Client: How does a binder grip a surface where a few greasy side chains lie among acidic and polar ones? My target is a bacterial phosphinothricin N-acetyltransferase, and I start from an 80-residue minibinder.

Target: MIRTATVQDAEAISLIYNHYIANTVITFEEELVTSDDIASRIKATQAAGLPWLVAEDNKKVLGYAYASPWKSRSAYQFSVETSVYLAPDASRKGWGSQLYQALFIQLKATEVRTVIGGIALPNPASIALHEKLGMQKSAHFSEVGYKFNQWVDVGYWQKRLV

Starting binder: SRDFIDQGVWIMKSMNPSKLARYAEQFFAEAKTLRAKEAEAGESGELTDEERATLTALAKEVAERAGDPDLEARLLKRLD

A model of the two together, with the target as the first chain:
């Protein structure tokens, strides 16, 4: 099921996110996080009126999604970046779609009108997910990330919420 | 808590052996920290025998997969 995260989910979320930090270029964070770090991020996101959701099955957190402000200057206030992460063993591709669908429904109930997803490239699965949700590619930044001694491109997909 | 340990074991099964040591060291440190927080909340601050057995077996398995003979001792030291 998809539900709102609480700070009690921070333990499970930190374990998922640390996998991506340690093993992948999917996030550009390089320092592992603690559950307290994640709890603080959940609190800050929800205090800003933005959603943080988890996918849970059999008392196990299989993934999460959240929105964050696109940029700090006030003219960006109706634009958010969305992020989704799945536990590496969660083989169902439908969880990412369910998380994002629920996230977009909650964002439509806010004043947010633009959602943006950044994708470290190549990532055909993430591209397919974003496009399935009706997002379109709007930017490609060559070699803007550097991790594991390799340069990484980032593409951006976006959607207007109606 | 036990749910934290079980989920960490589950995630580490799928990890690349070359990345496993760094992840495991953070995981063992966090397991200790969460027990200290539980003690402050009036619960037992000690690992159960079952939890300790699980983490001990995990430390051995992780050290073997990572090809790092000193890792097992480093991980178990985190539980002290």

Consultant: It has to cover the nonpolar patches while giving nearby polar groups partners in place of water. Here two binder helices meet around the target's Leu15, and the second extends along target residues Glu30 to Asp36. All the structures and outcomes we discuss are computed, not measured. Each round makes swaps in the best binder so far, which we call the template.

Client: Can you tell me whether Gln7→Arg + Tyr23→Asn improves or worsens binding?

Consultant: It greatly worsens predicted binding, leaving no reliable pose. In the template, Gln7 on the first helix and Tyr23 on the second hydrogen-bond to the target's backbone at Val61 and Leu15, respectively. Disturbing either anchor could be responsible.

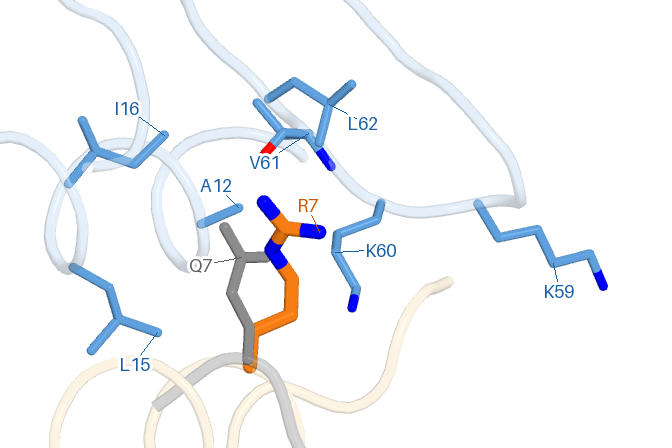
Gln7→Arg is overlaid on the template's pose near target Ala12, Leu15 and Val61, with the old side chain gray, the new one orange and target residues blue. Each close-up shows one of several predicted models, with close polar atoms joined by dashes; some don't hold up in repeat predictions, and the text doesn't count them.

Client: Should Phe4→Thr be avoided?

Consultant: Yes, predicted binding drops sharply. Phe4, early in the binder's first helix, rests against target Glu11 and Leu15. With threonine there, no convincing complex emerges, probably because so short a side chain cannot cover the same surface.

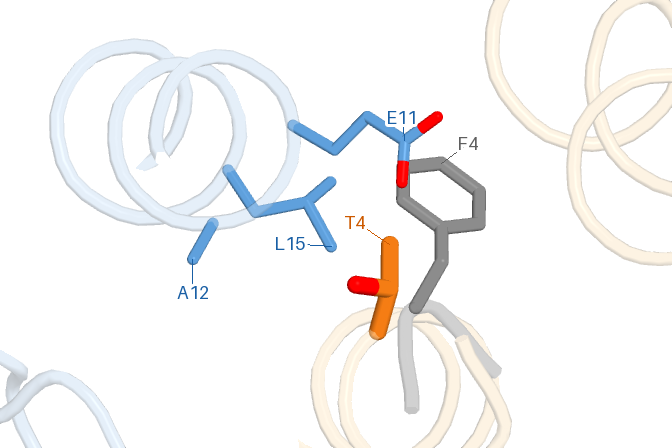
Phe4→Thr is shown beside target Glu11, Ala12 and Leu15.

Client: How does Phe4→Tyr + Met15→Gln + Gln26→Arg look for binding?

Consultant: Very poor; modelled binding deteriorates and the binder's placement becomes uncertain. Besides altering the Phe4 ring, this replaces binder Gln26, which touches target Leu32 and hydrogen-bonds to the Val33 backbone. The binder's loop residue Met15 only grazes the target, but no swap can be singled out.

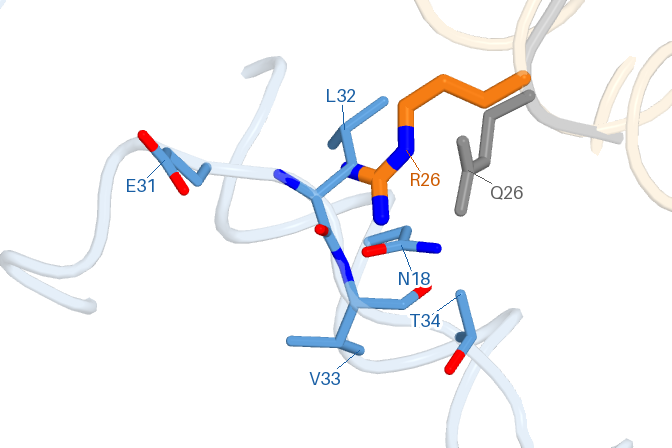
Gln26→Arg is overlaid on the template's pose near target Leu32, Val33 and Thr34.

Client: Does the Ser1→Arg + Trp10→Tyr variant hold onto the target as well as before?

Consultant: No, it is expected to hold far less well, with no dependable pose. Binder Ser1 hardly reaches the target, whereas Trp10 lies against target Lys60, Leu62, Ala87 and Asp89, hydrogen-bonding to the last. Losing the broad indole is the likelier cause, though that is not isolated.

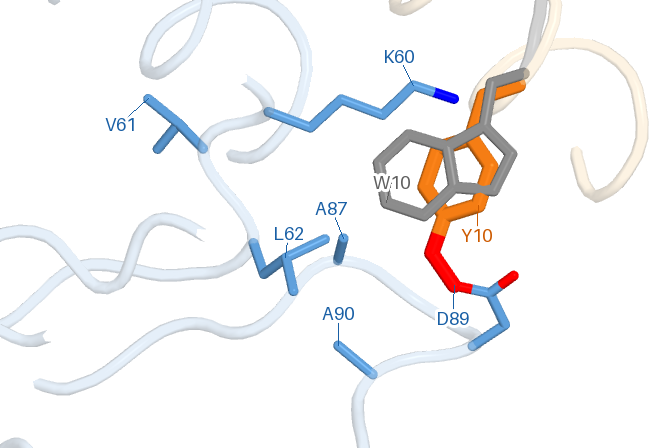
Trp10→Tyr is shown among target Lys60, Leu62, Ala87 and Asp89.

Client: How would Arg22→Val change the interaction?

Consultant: It would weaken it severely, by prediction. From the binder's second helix, Arg22 lies along target Leu32 and hydrogen-bonds to the backbone of target Glu30. Valine has neither the reach nor a side-chain donor, which may explain why no clear pose remains.

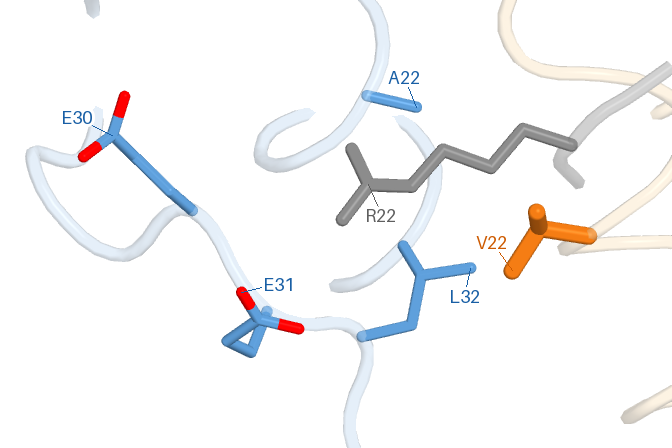
Arg22→Val is shown near target Glu30 and Leu32.

Client: In terms of binding, is Tyr23→Ser an improvement or a regression over the template?

Consultant: A large predicted regression, without a credible complex. Binder Tyr23 leans on target Asn18 and His19 while bonding to the Leu15 backbone. Serine keeps a hydroxyl, but presumably cannot deliver it that far or replace the ring's packing.

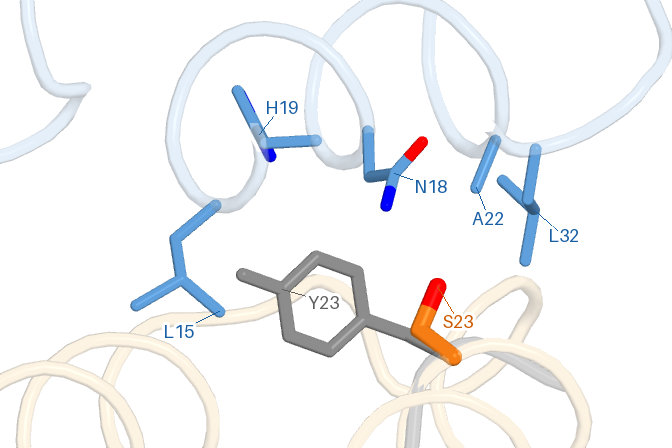
Tyr23→Ser is overlaid on the template's pose beside target Leu15, Asn18 and His19.

Client: Does Phe4→Glu + Tyr23→Phe + Lys37→Asp improve or worsen binding?

Consultant: It worsens computed binding drastically, and the pose is unresolved. The binder loses its Tyr23 hydroxyl and gains acids where Phe4 meets target Glu11 and Lys37 pairs with target Asp36. Charge repulsion is plausible, but the cost of each swap is unknown.

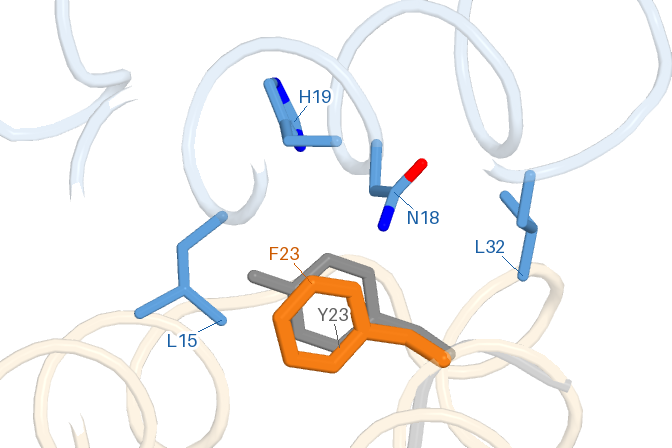
Tyr23→Phe is overlaid on the template's pose near target Leu15, Asn18 and His19.

Client: Should I avoid Lys37→His?

Consultant: Yes, expected binding falls steeply, with no trustworthy placement. Lys37, far along the binder's second helix, forms a salt bridge with target Asp36. Histidine is shorter and mostly uncharged at neutral pH, so it probably cannot sustain that pairing.

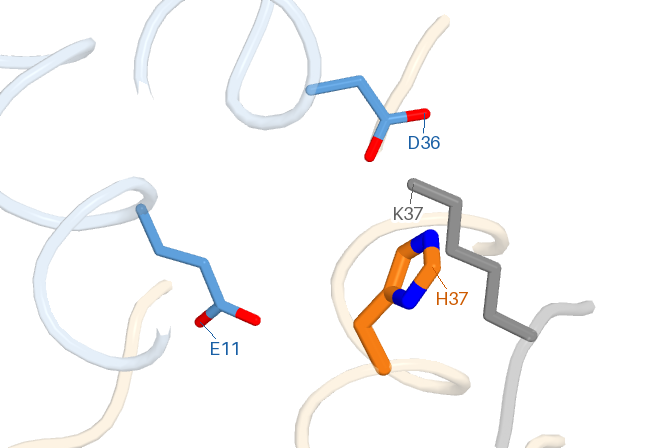
Lys37→His is overlaid on the template's pose with target Glu11 and Asp36.

Client: How does Ile11→Met + Gln26→Arg + Leu34→Val look?

Consultant: Poor; predicted binding deteriorates badly. In the template, Ile11 touches target Leu15, Ile16 and Pro88, Gln26 bonds to target Val33, and Leu34 meets target Glu11. The variant has no settled pose, so its contacts cannot tell us which change matters.

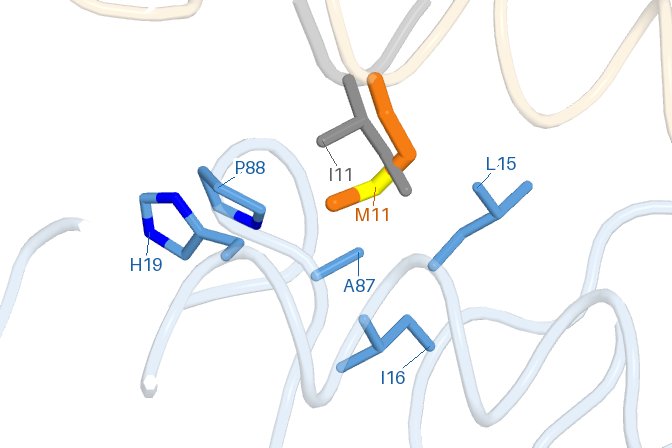
Ile11→Met is shown among target Leu15, Ile16, His19 and Pro88.

Client: Does the Gln26→Phe variant hold on as well as the template?

Consultant: Yes, and far better in the prediction. Binder Gln26 touches target Leu32 and bonds to the Val33 backbone. Phenylalanine gives up that bond but spreads across target Leu32, Val33 and Thr34. Covering this loop with a flat, nonpolar ring appears to be worth more than the hydrogen bond. This variant becomes the template.

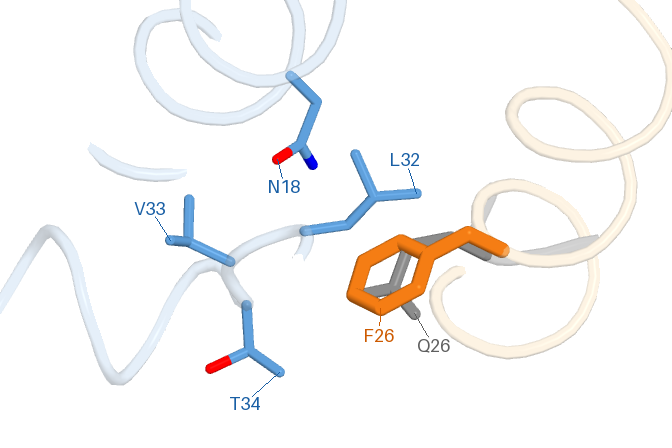
Gln26→Phe is shown against target Leu32, Val33 and Thr34.

Client: How would Asp3→Ser + Gln7→Tyr + Thr33→Arg change the interaction?

Consultant: It would strengthen it, as modelled. Binder Tyr7 keeps glutamine's contacts with target Ala12 and Leu15 and its bond to the Val61 backbone, and adds packing against Ile16, Lys60 and Val61. Binder Arg33 makes a salt bridge to target Asp36, where threonine has no steady contact. Binder Ser3 merely brushes target Glu11, and binder Ile11 loosens from target Leu15 and Ile16. The ring and the charge pair may both help, and all three swaps carry forward.

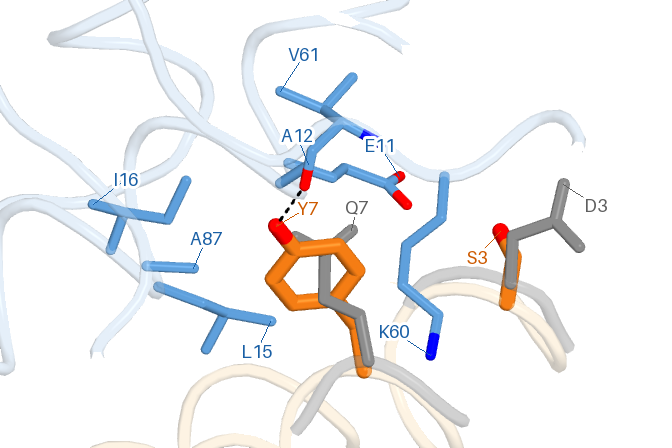
Gln7→Tyr and Asp3→Ser are shown near target Glu11, Leu15, Ile16 and Val61.

Client: Is Ile11→Met + Lys19→Gln an improvement or a regression?

Consultant: An improvement in predicted binding. Where binder Ile11 now only skims the surface, flexible Met11 settles against target Leu15, Ile16, His19 and Pro88. Binder Gln19 still touches target Asn23 and adds a hydrogen bond to it through its own backbone. Elsewhere, binder Met15 gains target His19, while Tyr7 loses packing against target Val61 and binder Glu30 loses a bond to target Ser35. Both swaps join the template. Met11 also appears in an earlier, much poorer variant, so its surroundings seem to matter.

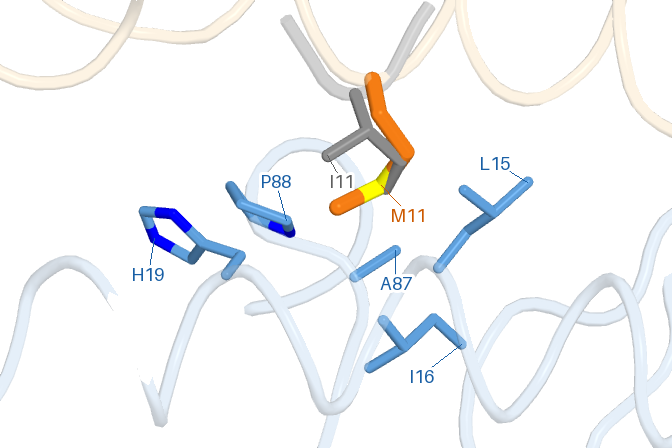
Ile11→Met is shown beside target Leu15, Ile16, His19 and Pro88.

Client: Can you tell me whether Phe4→Met + Trp10→Gln + Gln19→Val helps or hurts?

Consultant: It hurts modelled binding greatly. Binder Gln10 hydrogen-bonds to target Lys60 and Asp89 but loses tryptophan's packing. Binder Met4 scarcely meets target Glu11 and Leu15, and Val19 only grazes target Ala22 and Asn23. The new polar bonds apparently cannot repay so much lost contact.

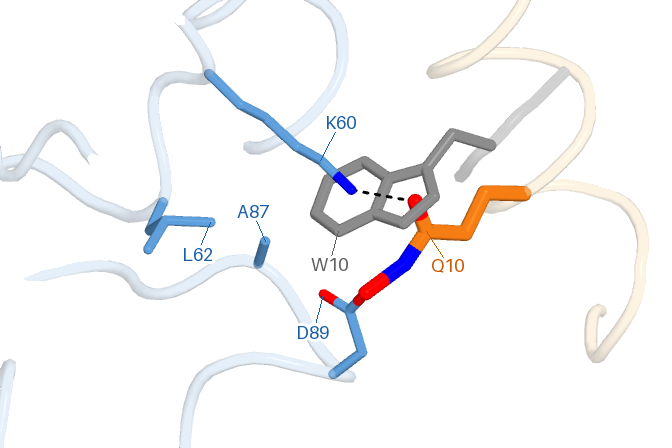
Trp10→Gln is shown with target Lys60, Leu62, Ala87 and Asp89.

Client: Should the binder swap Glu30→Ser be avoided?

Consultant: Yes, predicted binding plunges and the pose becomes unreliable. The binder's Glu30 rests on target Thr34 and hydrogen-bonds to the backbone of Ser35, at the start of a target helix. Carboxylates suit the exposed amides at such sites, and serine is probably too short to substitute.

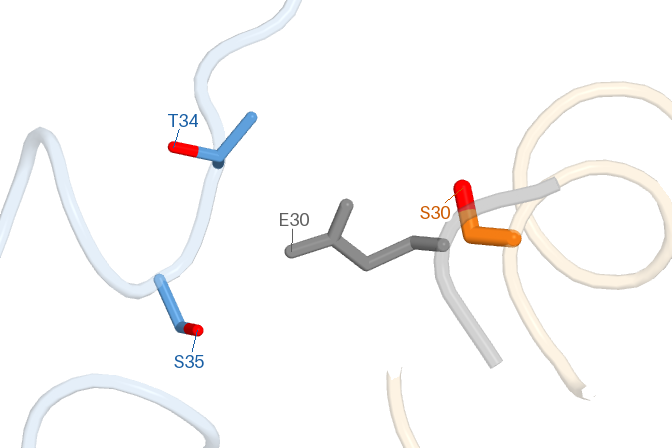
Glu30→Ser is shown beside target Thr34 and Ser35.

Client: How does Arg22→Asn + Leu34→His + Lys37→Arg look for binding?

Consultant: Poor; computed binding declines. Binder Asn22 bonds to the backbone of target Ala22, abandoning target Glu30 and Leu32. Binder His34 gains a bond to target Glu11, but Arg37 loses the bridge to target Asp36 despite keeping the charge. Binder Ser14 picks up contacts, while Met11 and Tyr23 lose packing against target Leu15. The losses seem to outweigh the gains, and the template stays.

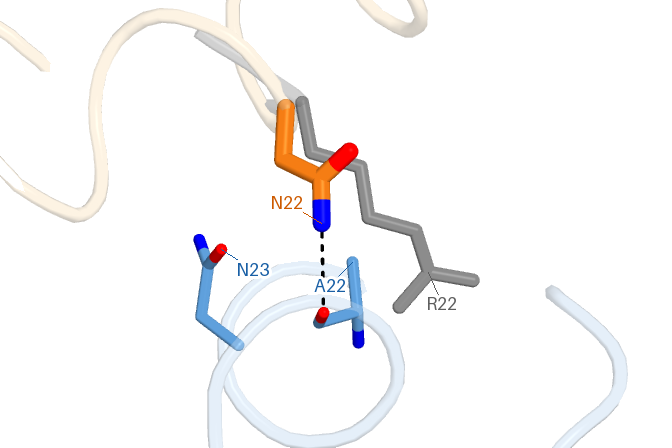
Arg22→Asn is shown near target Ala22 and Asn23, with the old binder overlaid on the new pose.

Client: Does Phe4→Leu + Tyr7→Trp + Glu30→Lys hold on as well as before?

Consultant: No, its predicted hold is far weaker, with no well-defined complex. Two binder rings that cover target Leu15 change size, and the acid bonded to target Ser35 becomes a base. Any of these could be responsible.

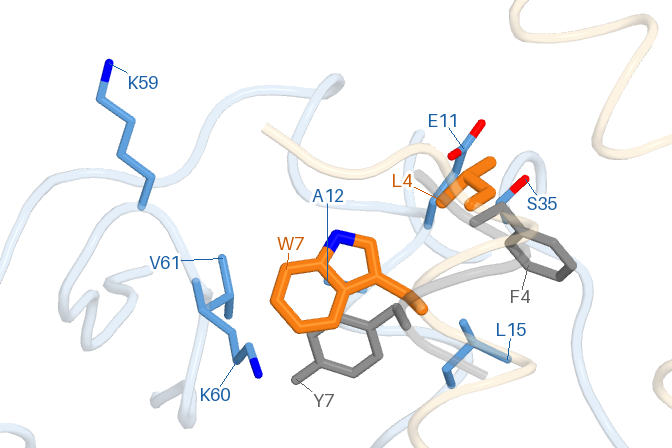
Tyr7→Trp and Phe4→Leu are overlaid on the template's pose near target Glu11, Leu15 and Val61.

Client: How would Trp10→Tyr + Tyr23→Asn change the interaction?

Consultant: It is expected to weaken it greatly, leaving the placement in doubt. The binder's ring against target Leu62 and Ala87 shrinks, and its ring against target Leu15, Asn18 and His19 disappears. Lost packing would fit the earlier rounds, though neither swap is seen alone.

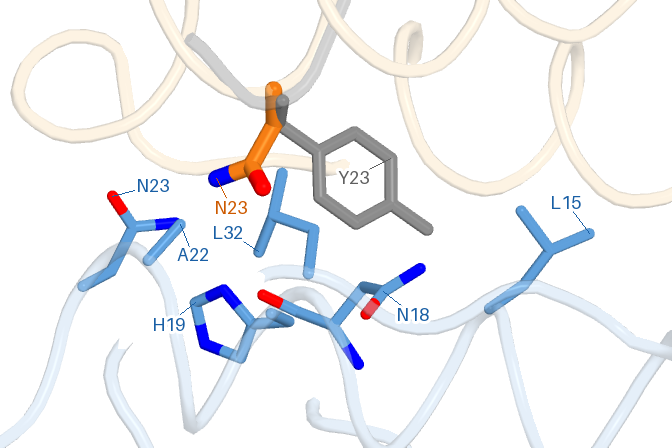
Tyr23→Asn is overlaid on the template's pose beside target Leu15, Asn18 and His19.

Client: Is Tyr7→Phe + Phe26→His an improvement or a regression over the template?

Consultant: Neither; predicted binding is about on par. Binder Phe7 loses the bond to target Val61 but packs against it and keeps tyrosine's other contacts, suggesting the hydroxyl is dispensable. Binder His26 retains only target Leu32. New contacts from binder Ser14 to target Pro88 and binder Glu30 to target Ser35 may compensate. The template is unchanged.

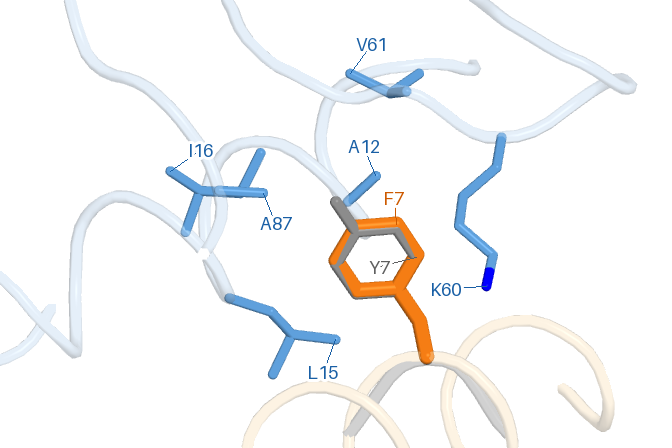
Tyr7→Phe is shown among target Ala12, Leu15, Ile16, Lys60 and Val61.

Client: Which design comes out best overall?

Consultant: The one carrying Asp3→Ser + Gln7→Tyr + Ile11→Met + Lys19→Gln + Gln26→Phe + Thr33→Arg. It is predicted to bind far better than the starting design, with a confidently modelled interface.

Final binder: SRSFIDYGVWMMKSMNPSQLARYAEFFFAEAKRLRAKEAEAGESGELTDEERATLTALAKEVAERAGDPDLEARLLKRLD

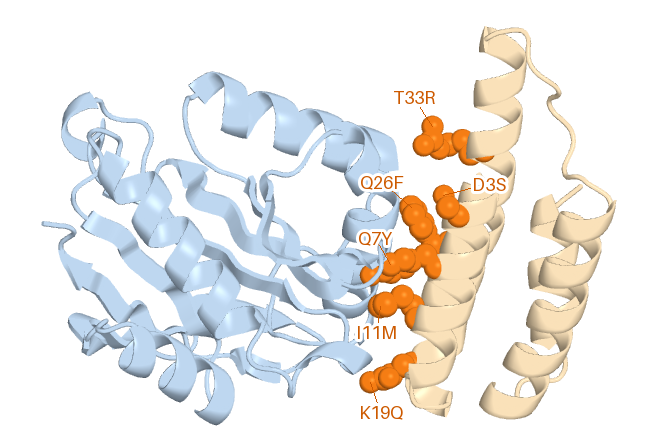
The whole final complex is shown with the target pale blue, the binder pale orange and side chains that differ from the start as orange spheres.

Client: So what does this target want from a binder?

Consultant: The predictions favor broad nonpolar cover with polar anchors at its edges. On the binder's first helix, that means Phe4, a tyrosine or phenylalanine at position 7, and Met11 around target Leu15, plus Trp10 against target Leu62 and Ala87. On the second, they favor Tyr23 against target Asn18 and His19, and Phe26 across the target loop from Leu32 to Thr34, the only gain traced to a single swap.

The favored anchors are long side chains: binder Arg22 and Glu30 reaching the target's backbone, and Lys37, probably helped by Arg33, pairing with target Asp36. The predictions argue against small replacements for binder Phe4 or Tyr23 and against shortening the anchors at positions 22, 30 and 37. Less certainly, since these changes come only in combinations, they also disfavor replacing Trp10, putting arginine at position 26, and facing target Glu11 or Asp36 with more acid.